The target is a NIPSNAP domain-containing protein from Sphingomonas. Its binding site spans a helical stretch, the loop that follows it and neighboring strands.

Target sequence: MAQAQTQTSAPAPALDPRTAVYELRIYYPAPGKLSALNARFREHTLKLFAKHGMHNVAYWNEQPTGEAPEGRVVYVLAYPSRQARDASWKAFGEDPEWRAVAASSEAAGKLVTKVDSVFMTLADYSPRITLPR

The starting design is a 69-residue minibinder with three helices: MSEEERKRLAAILTERLYELAEEAQTASPEEKRRIKREFRRILRILERNGADNYVPLEAIEYLELILRQ

Computed backbone of the complex, before any changes:
Amino acid sequence: MAQAQTQTSAPAPALDPRTAVYELRIYYPAPGKLSALNARFREHTLKLFAKHGMHNVAYWNEQPTGEAPEGRVVYVLAYPSRQARDASWKAFGEDPEWRAVAASSEAAGKLVTKVDSVFMTLADYSPRITLPR
Amino acid sequence: MSEEERKRLAAILTERLYELAEEAQTASPEEKRRIKREFRRILRILERNGADNYVPLEAIEYLELILRQ
Repeated sequence: MAQAQTQTSAPAPALDPRTAVYELRIYYPAPGKLSALNARFREHTLKLFAKHGMHNVAYWNEQPTGEAPEGRVVYVLAYPSRQARDASWKAFGEDPEWRAVAASSEAAGKLVTKVDSVFMTLADYSPRITLPR
Repeated sequence: MSEEERKRLAAILTERLYELAEEAQTASPEEKRRIKREFRRILRILERNGADNYVPLEAIEYLELILRQ
């Protein structure tokens, strides 16, 4: 007797850390804007990334040097594939909530002057990474 | 140009960038060439008027992403 099951929606697939694509992103804060940039990440951007299927791995504040007295913000996102990364960033860029946050947080000028991006995969010798959903 | 005028220009042109991204979603290669030309022109206008400071970098990244597809 087949069980009478309504087909439930599949849960979002768990991201396998060994096959995921990682993106290292480096945000260069505009002069005097590091605190505001960190506040936007803390209060808005991480949850908006998660909303759109971008997995927040970790965020770092670069320790200041004499040449870079306001450190950069370095972070890593994870995705199932490069195609999924592009789809997630497209959805994020279209999100009215993000657009409103970007406009309001940058009303007195942009927070970020440059972004570097490096795509990576986990090396086979790496310690395990825990990926949020 | 006053700072208020720069902000208003940036808001108008940021909205135009988003409109171009919508057009690019279904654009032929010929239409994408026109969109790329207009994108470059918008960036030049922003720079010449000192208004680029009021355009989120992520808006620019978004249009670049759409145009690469």

The binder's third helix and the loop before it make most of the contacts, facing target aromatics such as W89 and W98 and charged residues such as R25 and K110. All structures and binding changes here are computed, not measured.

Binder L57 rests against target V112, T113 and K114. Which way does binding move with L57E? Upward, in the prediction, and the mutation is kept. The glutamate still touches V112 and T113 and forms a salt bridge with target K110. That pairing may help, but contacts shift elsewhere too, so the cause is uncertain.

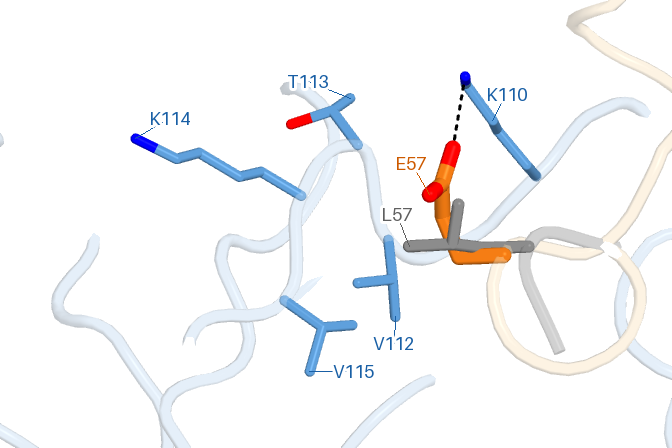
L57E, with the old side chain in gray, the new one in orange and target K110 and V112 to V115 in blue. Throughout, dashed lines are the polar contacts of just the one model drawn; some don't hold up in repeat predictions, and the text doesn't count them.

Binder E57 now pairs with target K110, while binder L65 lies against target D86, W89 and K90. How would a version with E57P and L65P compare? Its predicted affinity is far lower, and it has no reliable placement on the target. Prolines probably disrupt the third helix, though either mutation could be responsible.

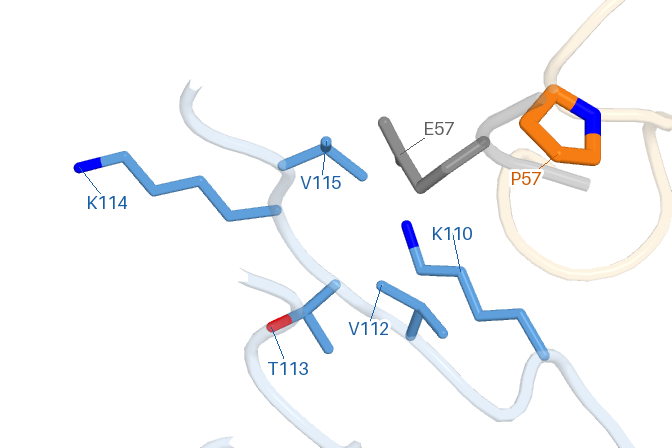
E57P, overlaid on the earlier pose, near target K110 and V112 to V115.

Binder Y62 touches target K90, G93 and E94, and hydrogen-bonds to E94. Would Y62N mature affinity? No, predicted affinity erodes sharply, and no clear binding arrangement emerges. Asparagine is probably too short to cover the target helix as the aromatic ring does.

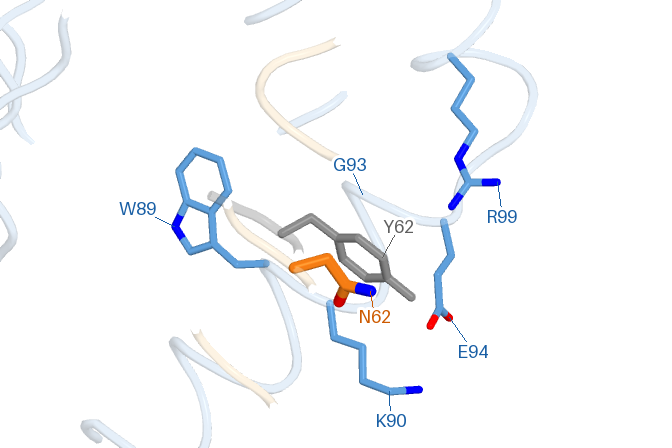
Y62N, overlaid on the earlier pose, near target K90, G93 and E94.

Binder E58 contacts target Y27 and W98 and forms a salt bridge with R40, close to the target's like-charged E106. Binder R68 has no steady partner. Is it true that E58F with R68Q binds less tightly than the best design so far? Yes, modelled binding is weaker. The phenylalanine meets target W89, F92, G93 and W98 but leaves Y27 and R40, while the glutamine stays unengaged. The ring may fit awkwardly, though neither mutation is tested alone.

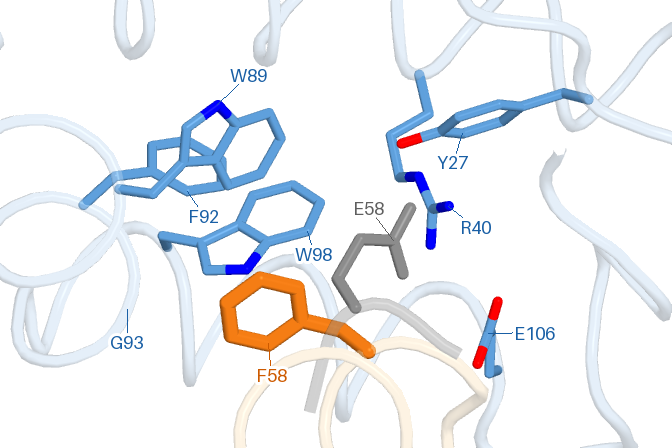
E58F among target Y27, R40, W89, F92 and W98.

Binder K7 only grazes target A107, whereas binder E61 forms a salt bridge with target R25 and touches V115. Where does binding go with K7Q and E61Q? Steeply downward in the prediction, with no dependable pose. Losing the charge opposite R25 is the likelier cause, but this step cannot separate the mutations.

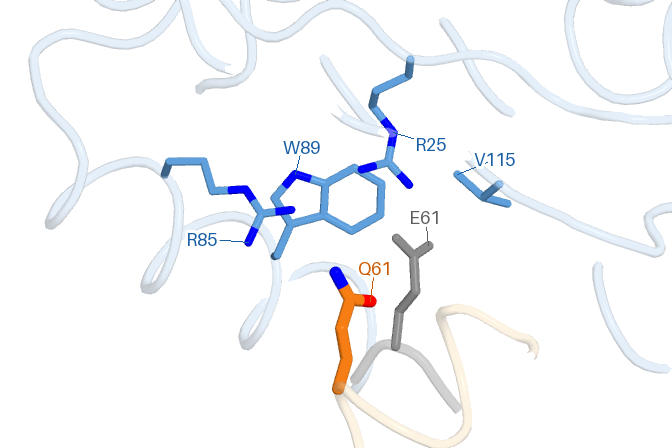
E61Q near target R25, R85, W89 and V115.

Binder N53 hydrogen-bonds to the backbone of target K110 through both its backbone and its side chain. What if N53S accompanies E61Q, which again removes the charge facing target R25? Computed affinity is much lower, and the binder's placement is uncertain. Suspicion falls on the shared E61Q, although serine may also contribute.

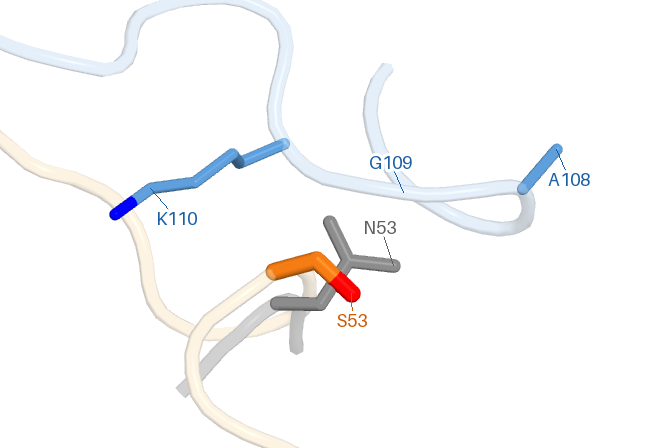
N53S beside target A108, G109 and K110.

Binder I42, in the second helix, makes no lasting target contact. Is I42T an affinity-maturing mutation? Yes, predicted affinity improves, and this becomes the best design so far. Threonine makes no lasting contact either, so the interface does not explain the gain.

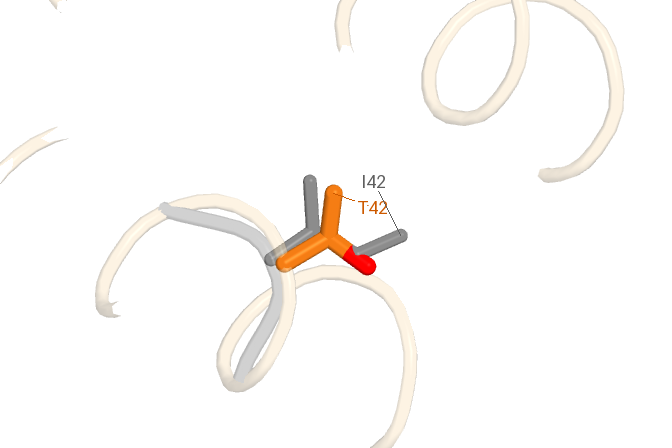
I42T, with no target residue close enough to show.

Binder L17, in the first helix, also lacks a steady target partner. Does L17I loosen binding? Yes, by a large predicted margin. Isoleucine stays off the target, while binder D52 loses its salt bridge to target K110 and binder N53 loses its side-chain hydrogen bond there. A side chain branched close to the backbone may disturb the binder's own packing.

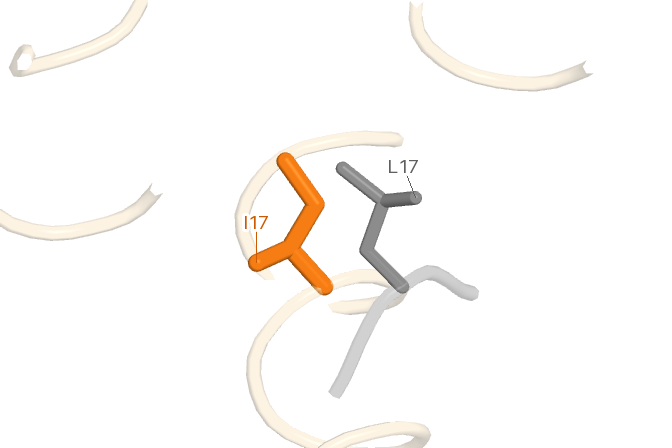
L17I, with no target residue within drawing range.

Binder E23 is another first-helix residue without a regular target contact. Which way does E23M move binding? Nowhere much: the prediction stays about flat, and the mutation is dropped. Methionine finds no partner either, which probably explains the indifference.

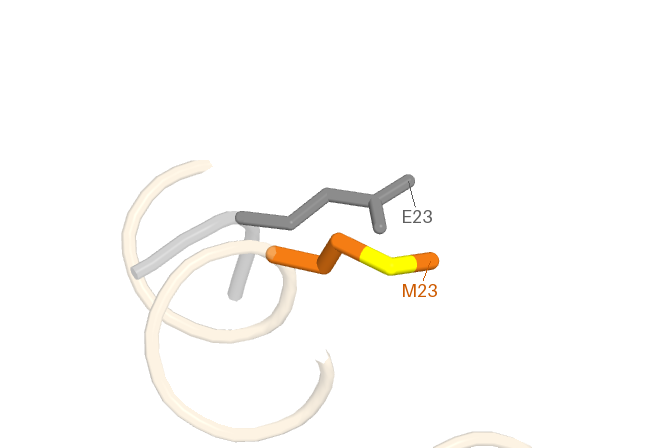
E23M, shown without nearby target residues.

Binder E57 pairs with target K110 and touches V112 and T113. How would the reversal E57L compare, now that I42T is present? Predicted affinity is comparable, so E57 stays. Leucine gives up the salt bridge and regains target K114. Glutamate's earlier advantage does not show in this background, suggesting that the bridge is optional.

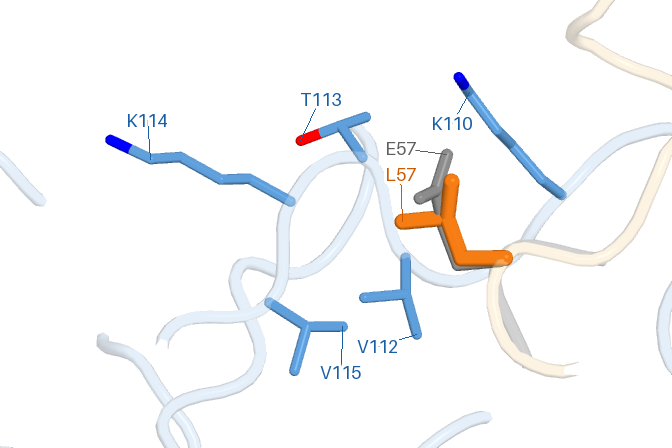
E57L beside target K110, V112, T113 and K114.

Binder Y54 sits in the loop, against target G109. Would Y54M improve affinity? No, computed affinity falls a long way. Methionine holds no steady contact, and the binder's D52 and N53 side chains lose their links to target K110. A flat ring may settle against glycine's exposed backbone better than a flexible chain can.

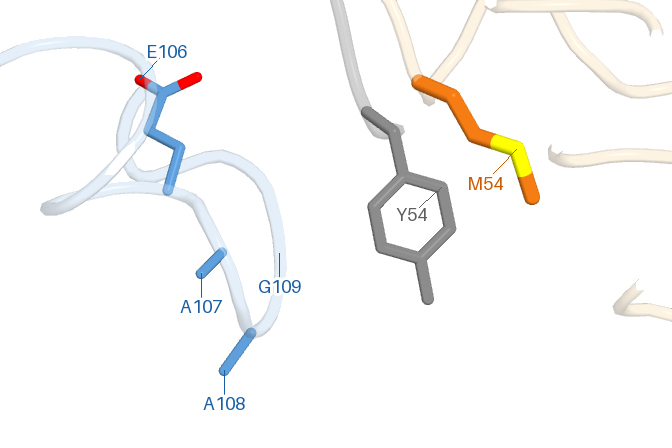
Y54M near target E106, A107, A108 and G109.

Binder E61 still forms its salt bridge with target R25. Does E61T, on its own, bind less tightly? Yes, far less in the prediction, with no trustworthy pose. This step isolates the position and, alongside both glutamine variants, suggests that a negative charge needs to reach R25.

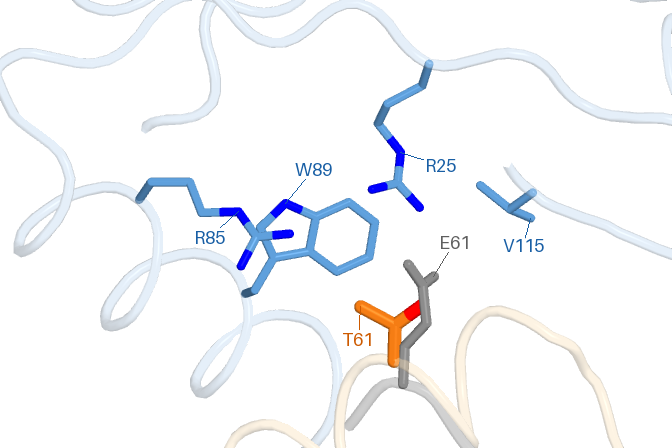
E61T near target R25, R85, W89 and V115.

Binder N53 uses both backbone and side chain to hold the backbone of target K110. Where does N53G take binding? Downward, as modelled. Glycine preserves only the backbone hydrogen bond, and binder D52 loses its bridge to K110. A more flexible loop may be part of the cost.

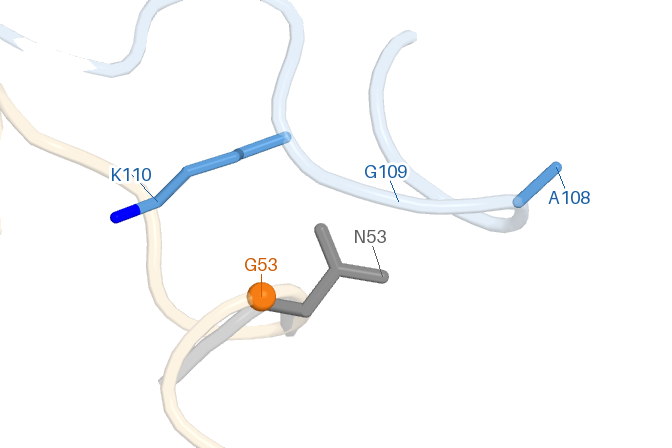
N53G beside target A108, G109 and K110.

Binder E58 touches target Y27 and W98 and pairs with R40, near the acidic E106, while binder L63 has no steady target contact. How would a version with E58L and L63V compare? Its predicted affinity is higher, and both mutations are carried forward. Leucine keeps the packing against Y27 and W98, and valine stays off the target. Removing a charge near E106 may outweigh the lost polar contacts, but L63V could also contribute. The binder's D52 and N53 side chains lose their links to target K110 here too, so those losses alone are unlikely to explain the earlier setbacks.

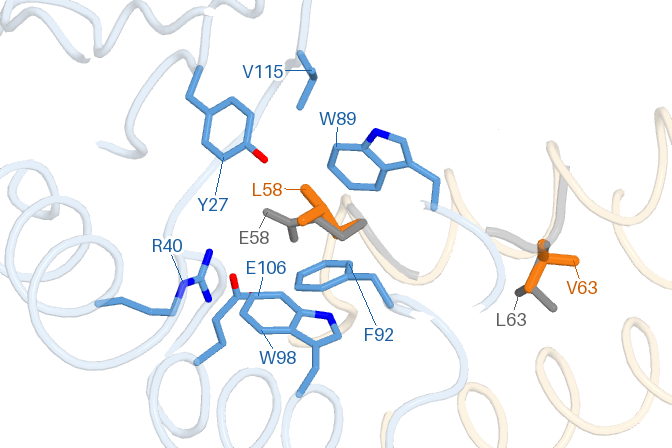
E58L and L63V, with target Y27, R40, W98 and E106.

Binder Y54 now lies against target A108 and G109. Does Y54T mature affinity? No, predicted affinity drops heavily, and the binder finds no convincing placement. As with methionine, the likely problem is losing the broad ring against the target loop.

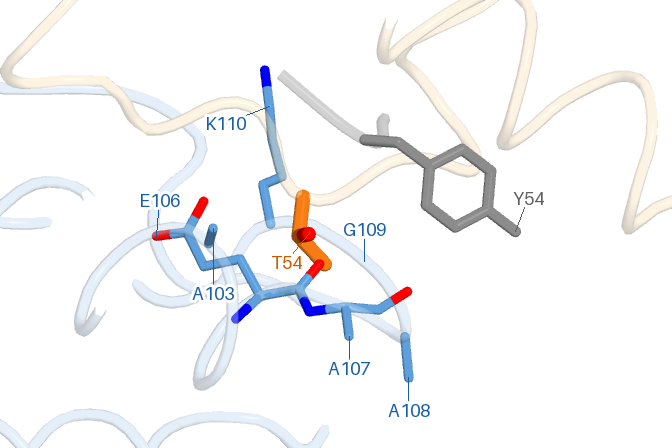
Y54T, overlaid on the earlier pose, near target A107, A108 and G109.

Binder L65 nestles against target D86, W89 and K90. Is it true that L65T weakens binding? Yes, according to the prediction. Threonine makes no stable target contact, probably because it is too short and polar to replace leucine against the tryptophan.

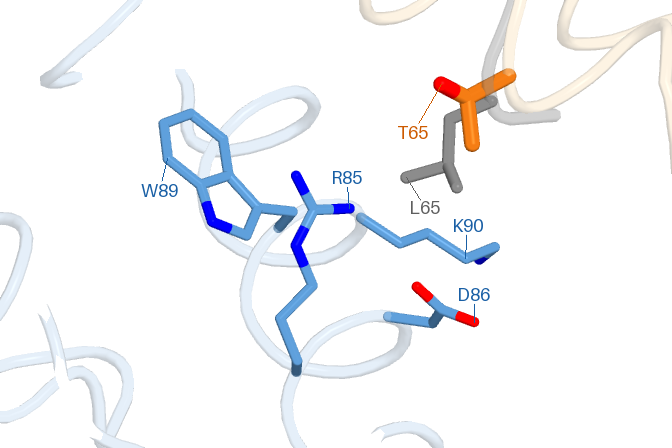
L65T near target R85, D86, W89 and K90.

Binder E57 now touches target T113 and pairs with K110. Which way does binding move with E57Y? It is predicted to stay roughly level, so E57 remains. Tyrosine lies along target V112 to V115 and hydrogen-bonds to the V115 backbone. These strand contacts seem to make up for the lost salt bridge.

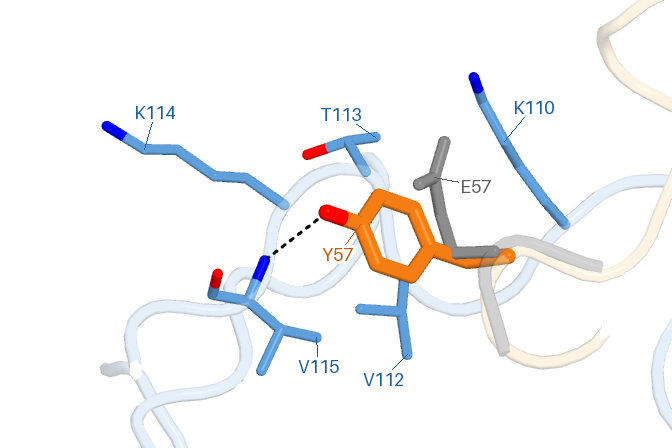
E57Y beside target K110 and V112 to V115.

Binder L65 contacts target D86, W89 and K90, and binder I66 also leans on K90. How would L65Y with I66V compare with the best design so far? Expected affinity is far lower. Tyrosine keeps D86 and K90 but misses W89, and valine loses touch with the target. Either loss could matter.

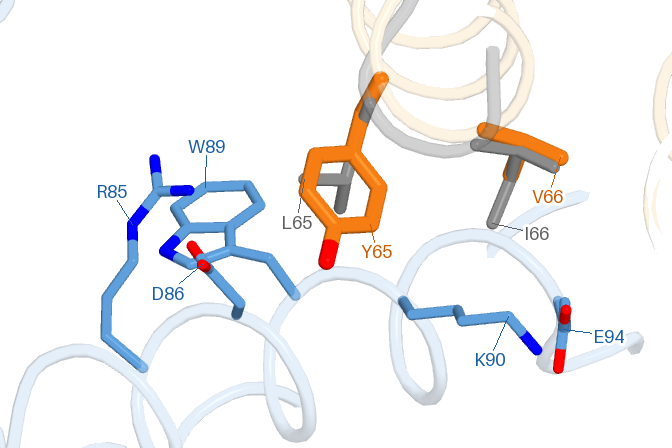
L65Y and I66V near target D86, W89, K90 and E94.

Would L65R, replacing that same leucine against target D86, W89 and K90, mature affinity? No, it erodes predicted affinity severely. Arginine forms a salt bridge with D86, but sits near the positive target R85 and gives up the packing. Every replacement here that can be placed loses W89, which suggests that this contact matters.

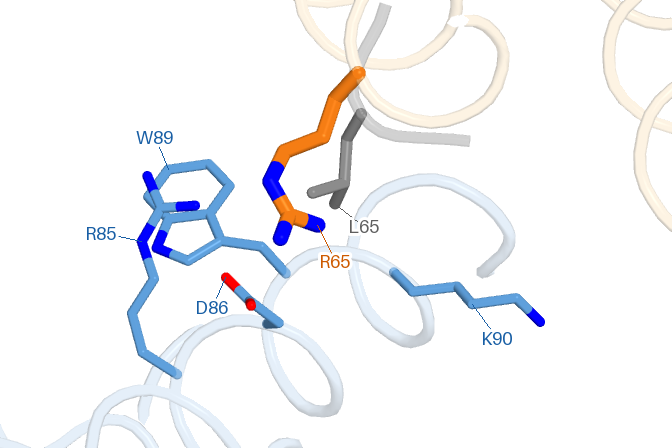
L65R near target R85, D86, W89 and K90.

The best design overall carries I42T, L57E, E58L and L63V. It is predicted to bind far better than the start, and its interface is modelled with confidence.

Final sequence: MSEEERKRLAAILTERLYELAEEAQTASPEEKRRIKREFRRTLRILERNGADNYVPELAIEYVELILRQ

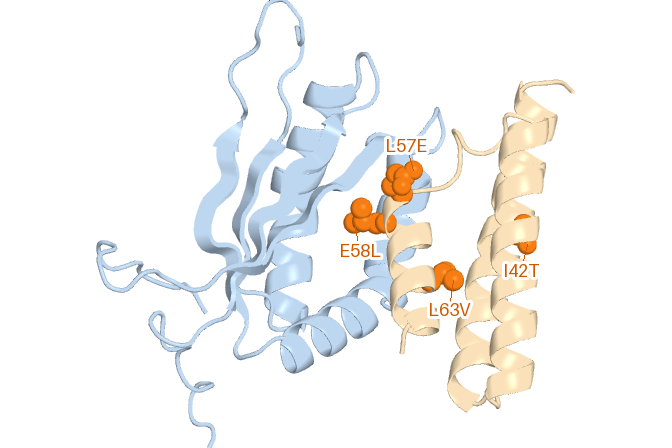
The final complex, with the target in pale blue, the binder in pale orange and the side chains changed from the start as orange spheres.

For this target, the predictions favor a binder helix that presents E61 to target R25, Y62 to target K90, G93 and E94, and L65 to target W89. At binder position 58, they favor leucine against target Y27 and W98, at least alongside L63V. In the preceding binder loop, they prefer an aromatic Y54 against target A108 and G109, and asparagine over glycine at position 53, beside the backbone of target K110. Binder position 57 is more forgiving, accepting glutamate, leucine or tyrosine in the later designs.

The predictions argue against putting prolines in the contact helix, neutralizing binder E61, removing the rings at positions 54 and 62, or replacing L65 with something short, bulky or charged. Binder positions away from the interface also need care: threonine is favored at 42 and leucine over isoleucine at 17, though neither steadily touches the target.